Editing a nanobody against an Actinomycetaceae arginine repressor

The starting design was a 118-residue nanobody that sat across two helical stretches and a loop of the arginine repressor from Actinomycetaceae. All structures and binding outcomes here were computed, and none was measured.

Target sequence: MSVSIPTTRAARQARIIAVVETTTVSSQGQLRRLLQEQGIAVTQATLSRDLEELRAYKEHNSAGQRVYRIPAVNDLAVADNGVRAQLNRWARELLVSAQHAENQIVLRTPPGAAQLLASSLDRAVIDGVLGCIAGDDTVLVITASAERAVELKGELLDTAHARSTEDAS

Starting nanobody: EVQLVESGGGLVQPGGSLTLSCAASGFTVSKDFMAWYRQAPGKKRELVAAIAGTGLAGYMDSVKGRFTISRDNAKNSVYLQMNSLRAEDTAVYYCARLEDPETGRLSWGQGTLVTVSS

Numbering runs sequentially along each chain and follows no antibody scheme. F33 of CDR1 lay against target W90, E93 and L94. In CDR2, A50, A52 and L56 gathered around the same tryptophan, with L56 extending to target Q86 and R89. L98 and L106 of CDR3 rested on the target's loop prolines, P110 and P111. The framework took part too: Y37 hydrogen-bonded to the backbone of target P111, L47 and M60 together covered target G112, Q115 and L116, and K44 formed a salt bridge with target D136.

A script made each candidate by editing the template, meaning the best design up to that point. Every edit was in the nanobody.

The first candidate, G53L/G104M, gave a large predicted loss. G53 in CDR2 had grazed target E93, and G104 in CDR3 had grazed target V96, P110 and P111. The edited nanobody could not be placed with confidence, so there were no new contacts to interpret. Crowding or lost backbone freedom at either glycine was a possible cause.

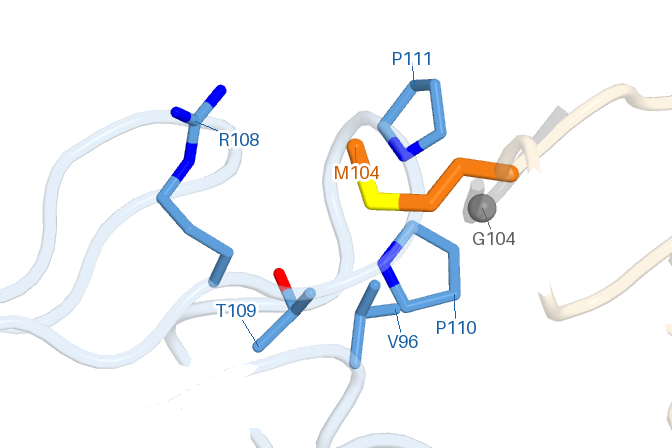
G104M is shown near target V96, P110 and P111, with the old side chain gray, the new one orange and target residues blue. Throughout, dashed lines are the polar contacts of just the one model drawn; a bond that most other predictions lack is treated as absent in the text.

G53S/T54D ranked better and became the template. Both CDR2 positions had been marginal to the interface. Now S53 hydrogen-bonded to target E93 through both backbone and side chain, while D54 lay against target R89 and formed a salt bridge with it. Supplying polar partners to these charged helix residues probably accounted for the gain, though the pair did not separate the two contributions.

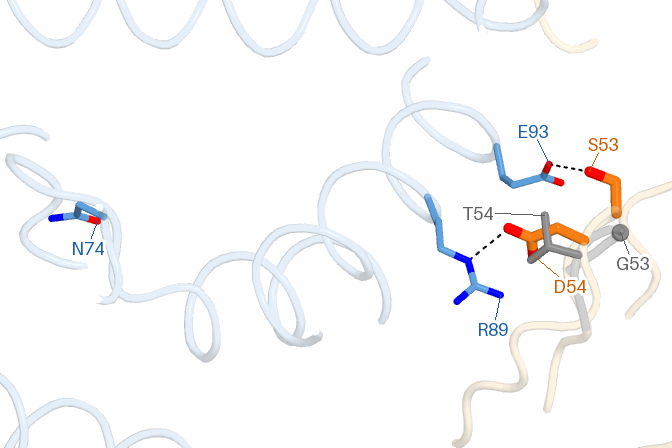
G53S and T54D are shown with target N74, R89 and E93.

The calculation favored A57L/P101K, and both edits were carried forward. In CDR2, L57 only brushed target W90, as the alanine had. In CDR3, P101 had scarcely reached target V96 and R163, whereas K101 lay along target E93 and hydrogen-bonded to the backbone of target R92 and A160. A lysine amine suits exposed carbonyls, but removing the proline or adding the leucine could also have mattered.

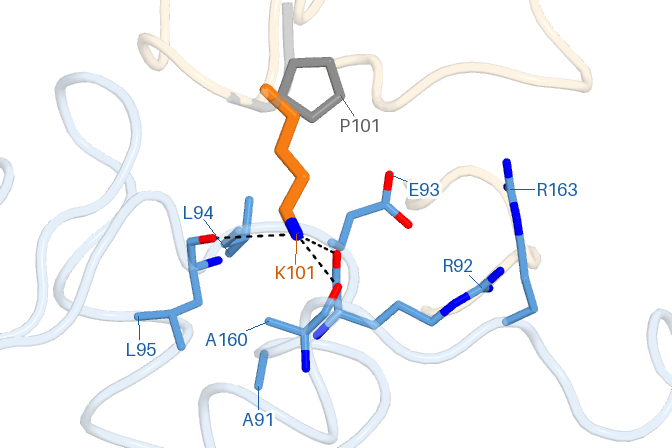
P101K is shown among target residues including R92, E93, A160 and R163.

K101R/E102R ranked about level with the template, which was kept. R101 gave up the lysine's hydrogen bonds and only skimmed target R92, E93, L95 and V96. Binder position 102 stayed at the edge of target V96 despite its reversed charge. That these bonds could go at no apparent net cost argued against crediting them alone for the preceding gain.

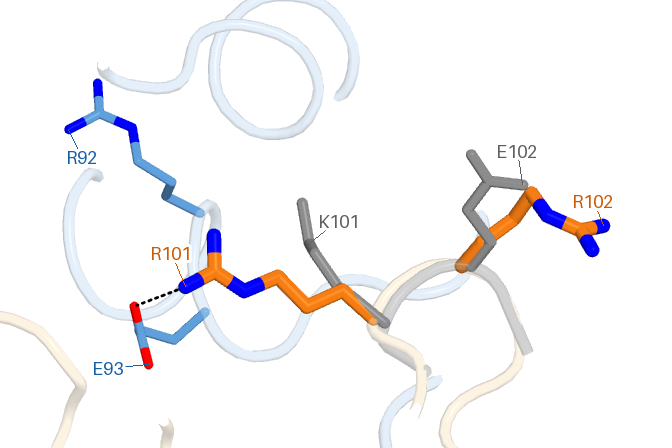
K101R and E102R are shown beside target R92 and E93, with the old binder laid onto the new pose.

D32Y/R105E left the prediction essentially unchanged and was not adopted. Neither position 32 in CDR1 nor position 105 in CDR3 held a persistent contact with the target, before or after. That was presumably why such different side chains passed unnoticed.

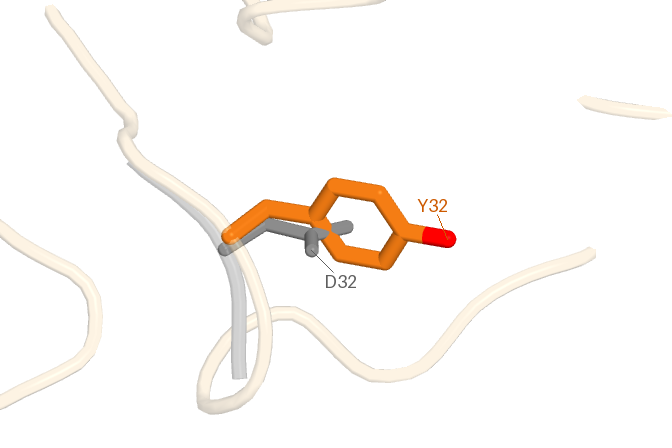
D32Y is shown with the old binder laid onto the new pose and no target residue close enough to draw.

S53G/E102R was neither favored nor disfavored, so the template stood. The restored glycine kept the backbone hydrogen bond to target E93 without the serine's side-chain bond, and R102 again hardly met target V96. Binder K101 also let go of target A160. The serine hydroxyl thus looked dispensable here, which pointed indirectly to D54 as the more useful half of G53S/T54D.

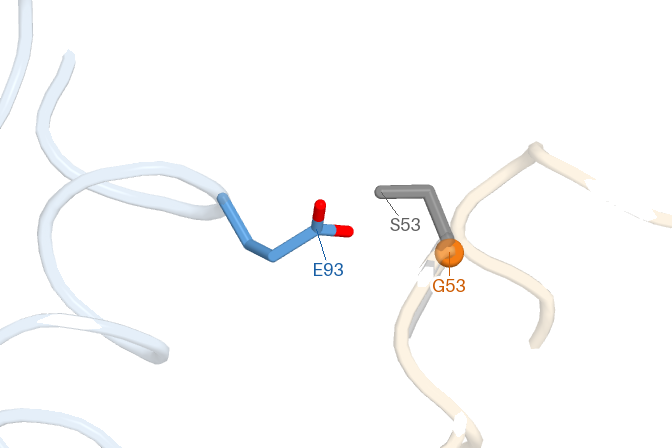
S53G is shown next to target E93.

A50L/L98V was much less likely to bind, by the model. In CDR2, L50 pressed on target W90 and L116, which the template's alanine had only grazed. However, binder F33 and A52 came off that tryptophan, and binder L47 came off target L116. In CDR3, the shorter V98 no longer reached target P110. The leucine may have wedged its neighbours away while the valine left a gap.

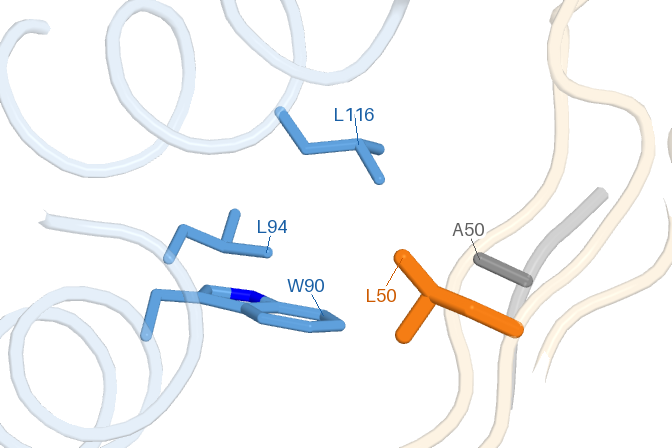
A50L is shown with target W90, L94 and L116.

K101W/L106F, both in CDR3, ranked far worse. The tryptophan traded the lysine's hydrogen bonds for glancing contacts, among them target E93, A160 and S164. F106 covered both target prolines, where leucine had rested on P111 alone. Since arginine had shed the same bonds without evident harm, the bulk or shape of one or both aromatic groups seemed the likelier problem.

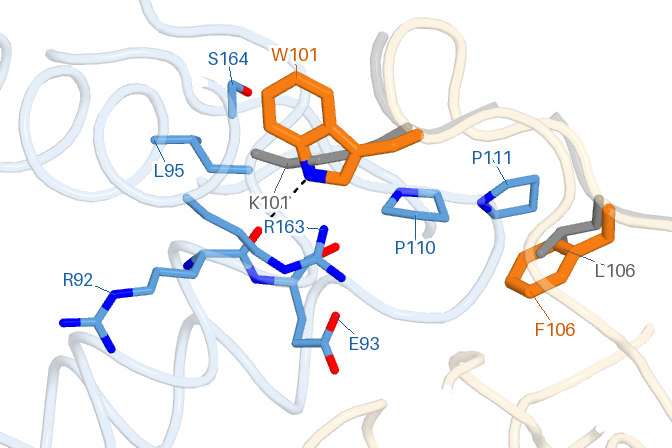
K101W and L106F are shown with target residues including R92, E93, P110, P111 and S164.

The calculation strongly disfavored L56I/L106H. I56 retained the leucine's contacts with target Q86, R89 and W90, and binder K101 gained packing against target L94 and L95. The visible loss was at H106, which largely withdrew from target P111. A polar imidazole may be a poorer partner than leucine for a proline ring, although a cost from isoleucine's branching could not be excluded.

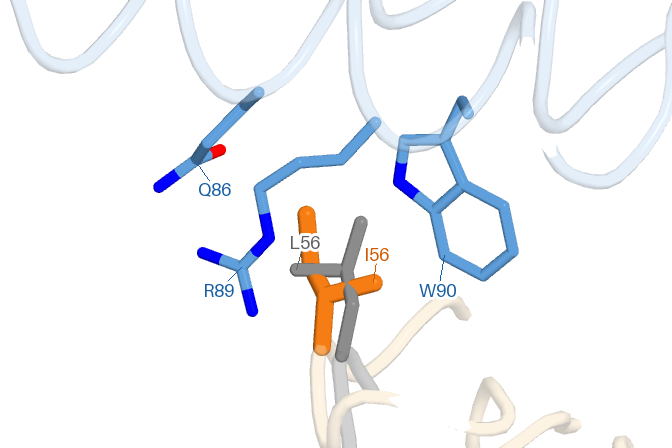
L56I is shown against target Q86, R89 and W90.

L98D/L106F brought a large predicted loss. D98 abandoned target P110 and came faintly into contact with target E93, while F106 settled on target P110 in place of P111. Binder L47 and K101 lost contacts with target A113 and A160, respectively. Putting a carboxylate into a nonpolar contact, near another acid, was plausibly costly, but F106 had now appeared in two losing pairs.

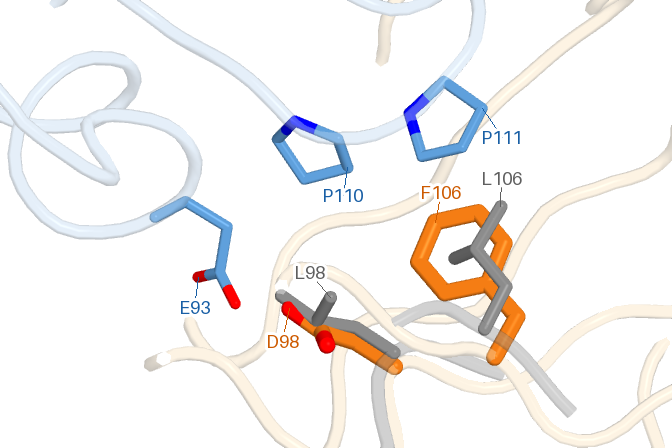
L98D and L106F are shown with target E93, P110 and P111.

L56W/L57Y was expected to hurt badly. Leucine 56 had spanned target Q86, R89 and W90 along one face of the helix, and the tryptophan held only R89. Y57 engaged target W90 no more than its predecessor had. Binder Y37 gained packing on target P111, but in CDR2 the larger rings apparently fitted the helix less well.

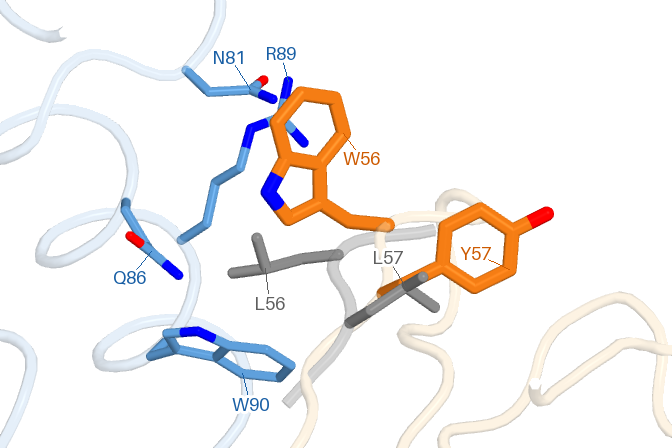
L56W and L57Y are shown with target N81, Q86, R89 and W90.

G58T/K101W ranked far below the template. In CDR2, T58 turned the glycine's faint contacts with target W90 and L116 into close ones, while binder M60 lost its hold on that leucine. W101 again lacked the lysine's hydrogen bonds and leaned on target S164 instead. As with A50L, added bulk may have displaced an existing contact, though the tryptophan could equally have been responsible.

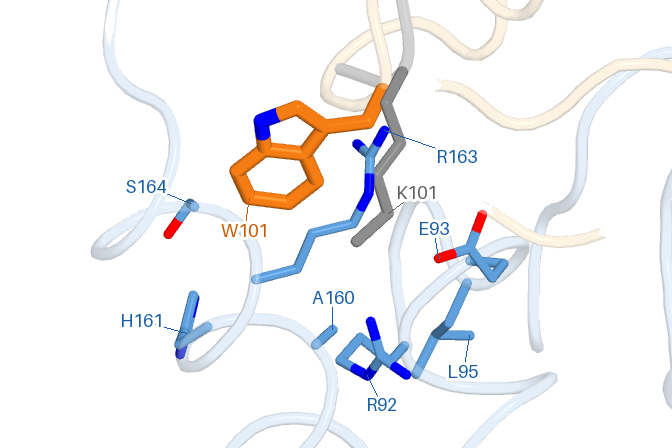
K101W is shown among target residues including R92, E93, A160 and S164.

By the model, F33L/G104Y was far less likely to bind. The CDR1 phenylalanine had bridged target W90, E93 and L94, and leucine kept only E93, losing both hydrophobic partners. Binder S53 also lost its backbone bond to that glutamate. Y104 spread over target V96, P110 and P111, and binder Y37 and D54 gained packing, yet none of this rescued the pair. The missing ring offered a reasonable explanation, as did the lost glycine.

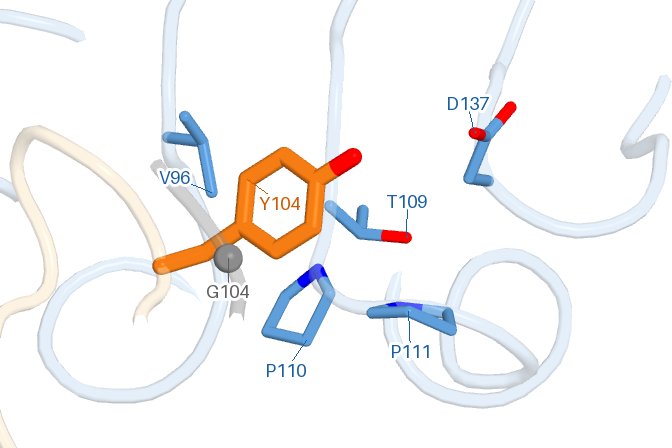
G104Y is shown with target residues including V96, P110 and P111.

F33H/G58I was heavily disfavored. No reliable pose emerged, so contacts could not explain the result. In the template, F33 had lain on target W90 and L94, and G58 had sat just off target W90 and L116. A smaller, more polar ring or a bulky branched side chain might each have upset that hydrophobic patch.

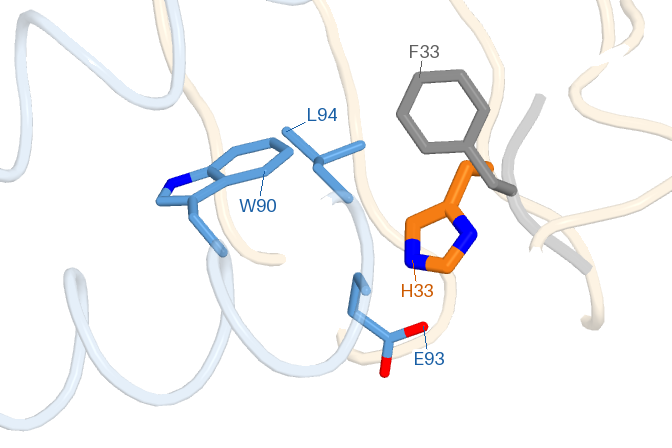
F33H is shown with target W90, E93 and L94.

A large predicted loss followed G55L/L56I in CDR2. G55 had only skirted target R89, but L55 lay on both R89 and W90, leaving I56 with just a light touch on the tryptophan. Binder L57 gained packing and a backbone hydrogen bond to target W90, while binder F33 and A52 lost that residue and S53 lost its backbone bond to target E93. The loop seemed to have reseated itself at the expense of the original fit.

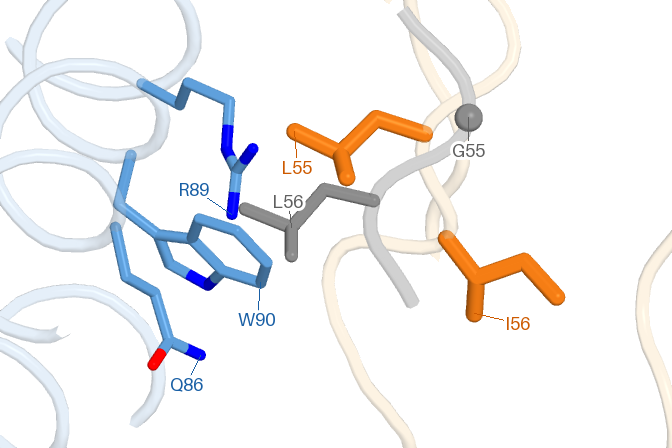
G55L and L56I are shown beside target Q86, R89 and W90.

S53T/L56T ranked worse. T53 preserved both hydrogen bonds to target E93 and added packing against it. T56 stayed on target W90 and hydrogen-bonded to R89, but no longer packed along target Q86 and R89 as leucine had. The new polar bond probably did not repay the lost nonpolar coverage, although neither threonine was tested alone.

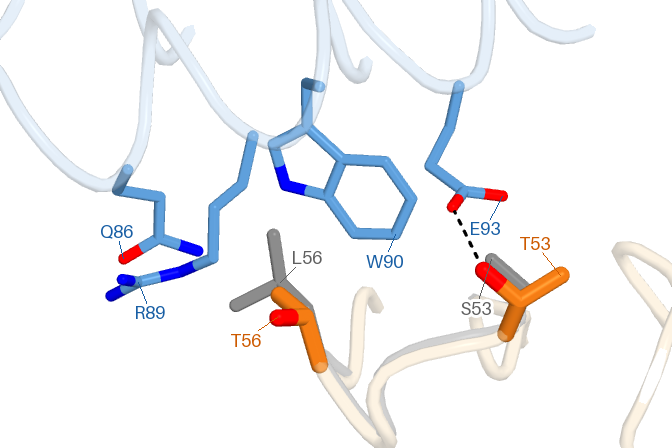
S53T and L56T are shown with target Q86, R89, W90 and E93.

T103Y/G104F in CDR3 was expected to hurt. Y103 lost the threonine's slight contact with target V96, while F104 lay across target L94, L95, V96 and P110, covering much more than glycine had. The contacts did not explain the loss. Every candidate that replaced G104 had fared poorly, each with a second edit, which hinted that the loop needed glycine's flexibility or small size.

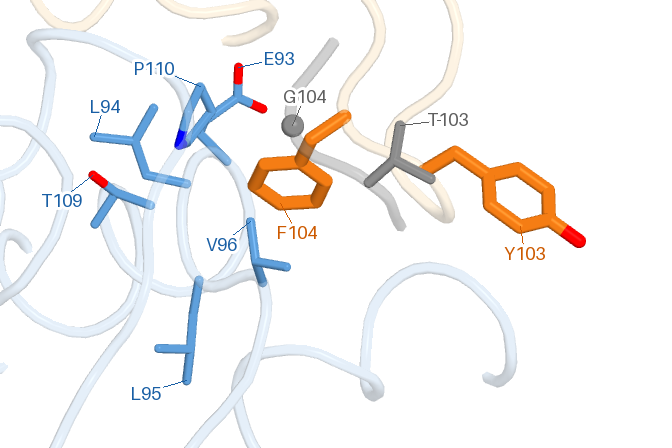
T103Y and G104F are shown with target residues including L94, L95, V96 and P110.

D54M/L56R ranked far worse. M54 gave up the salt bridge to target R89 and lay against target R163 instead. R56 kept the leucine's three packing partners but brought its positive charge close to target R89. Replacing attraction with repulsion at that arginine probably outweighed both the removal of an acid near target E93 and new packing of binder Y37 on target P111.

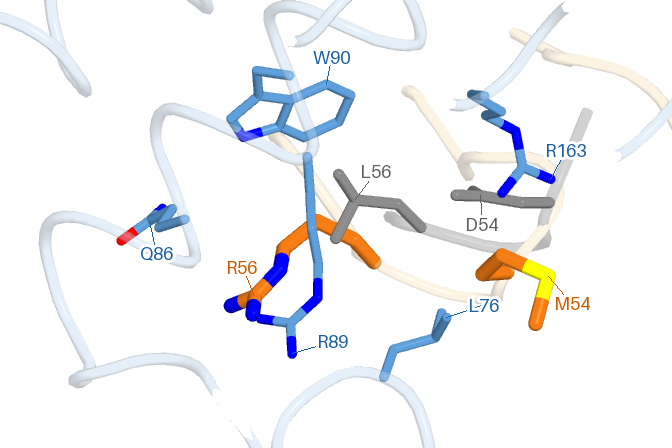
D54M and L56R are shown with target residues including Q86, R89, W90 and R163.

The best design overall was therefore G53S/T54D/A57L/P101K. It ranked far better than the starting nanobody, and its interface was predicted with confidence. The initial salt bridge from binder K44 was no longer among its contacts, and two like-charge pairs were present: binder D54 near target E93, and binder K64 near target R123.

Final nanobody: EVQLVESGGGLVQPGGSLTLSCAASGFTVSKDFMAWYRQAPGKKRELVAAIASDGLLGYMDSVKGRFTISRDNAKNSVYLQMNSLRAEDTAVYYCARLEDKETGRLSWGQGTLVTVSS

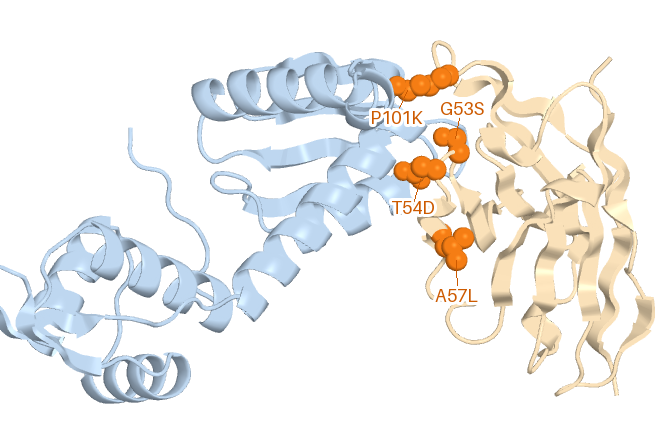
The whole final complex is shown with the target pale blue, the binder pale orange and side chains that differ from the start as orange spheres.

Against this target, the predictions favored a closely fitted hydrophobic centre with polar partners at its rim. Because edits came in pairs, the preferences at single positions remain inferences. At the centre, the favored binder had an aromatic F33 and a small A52 on target W90, with leucine at 56 spanning target Q86, R89 and W90. Leucines at 98 and 106 covered the target prolines, framework Y37 bonded to the backbone of target P111, and nonpolar L47 and M60 covered target L116.

At the rim, the calculation favored an acid at binder position 54 facing target R89, and a small residue at 53 whose backbone could bond to target E93. Lysine at 101 arrived with leucine at 57 in a predicted gain, and arginine appeared to serve about as well as the lysine. Binder positions 32, 102 and 105 tolerated the changes tried.

The predictions argued against enlarging binder positions 50, 55, 58 or 104, replacing F33 or the leucines at 56, 98 and 106, placing tryptophan at 101, and bringing positive charge up to target R89. Larger side chains often made new contacts while their neighbours lost old ones, and the model preferred designs that kept the existing fit around target W90 and the two prolines.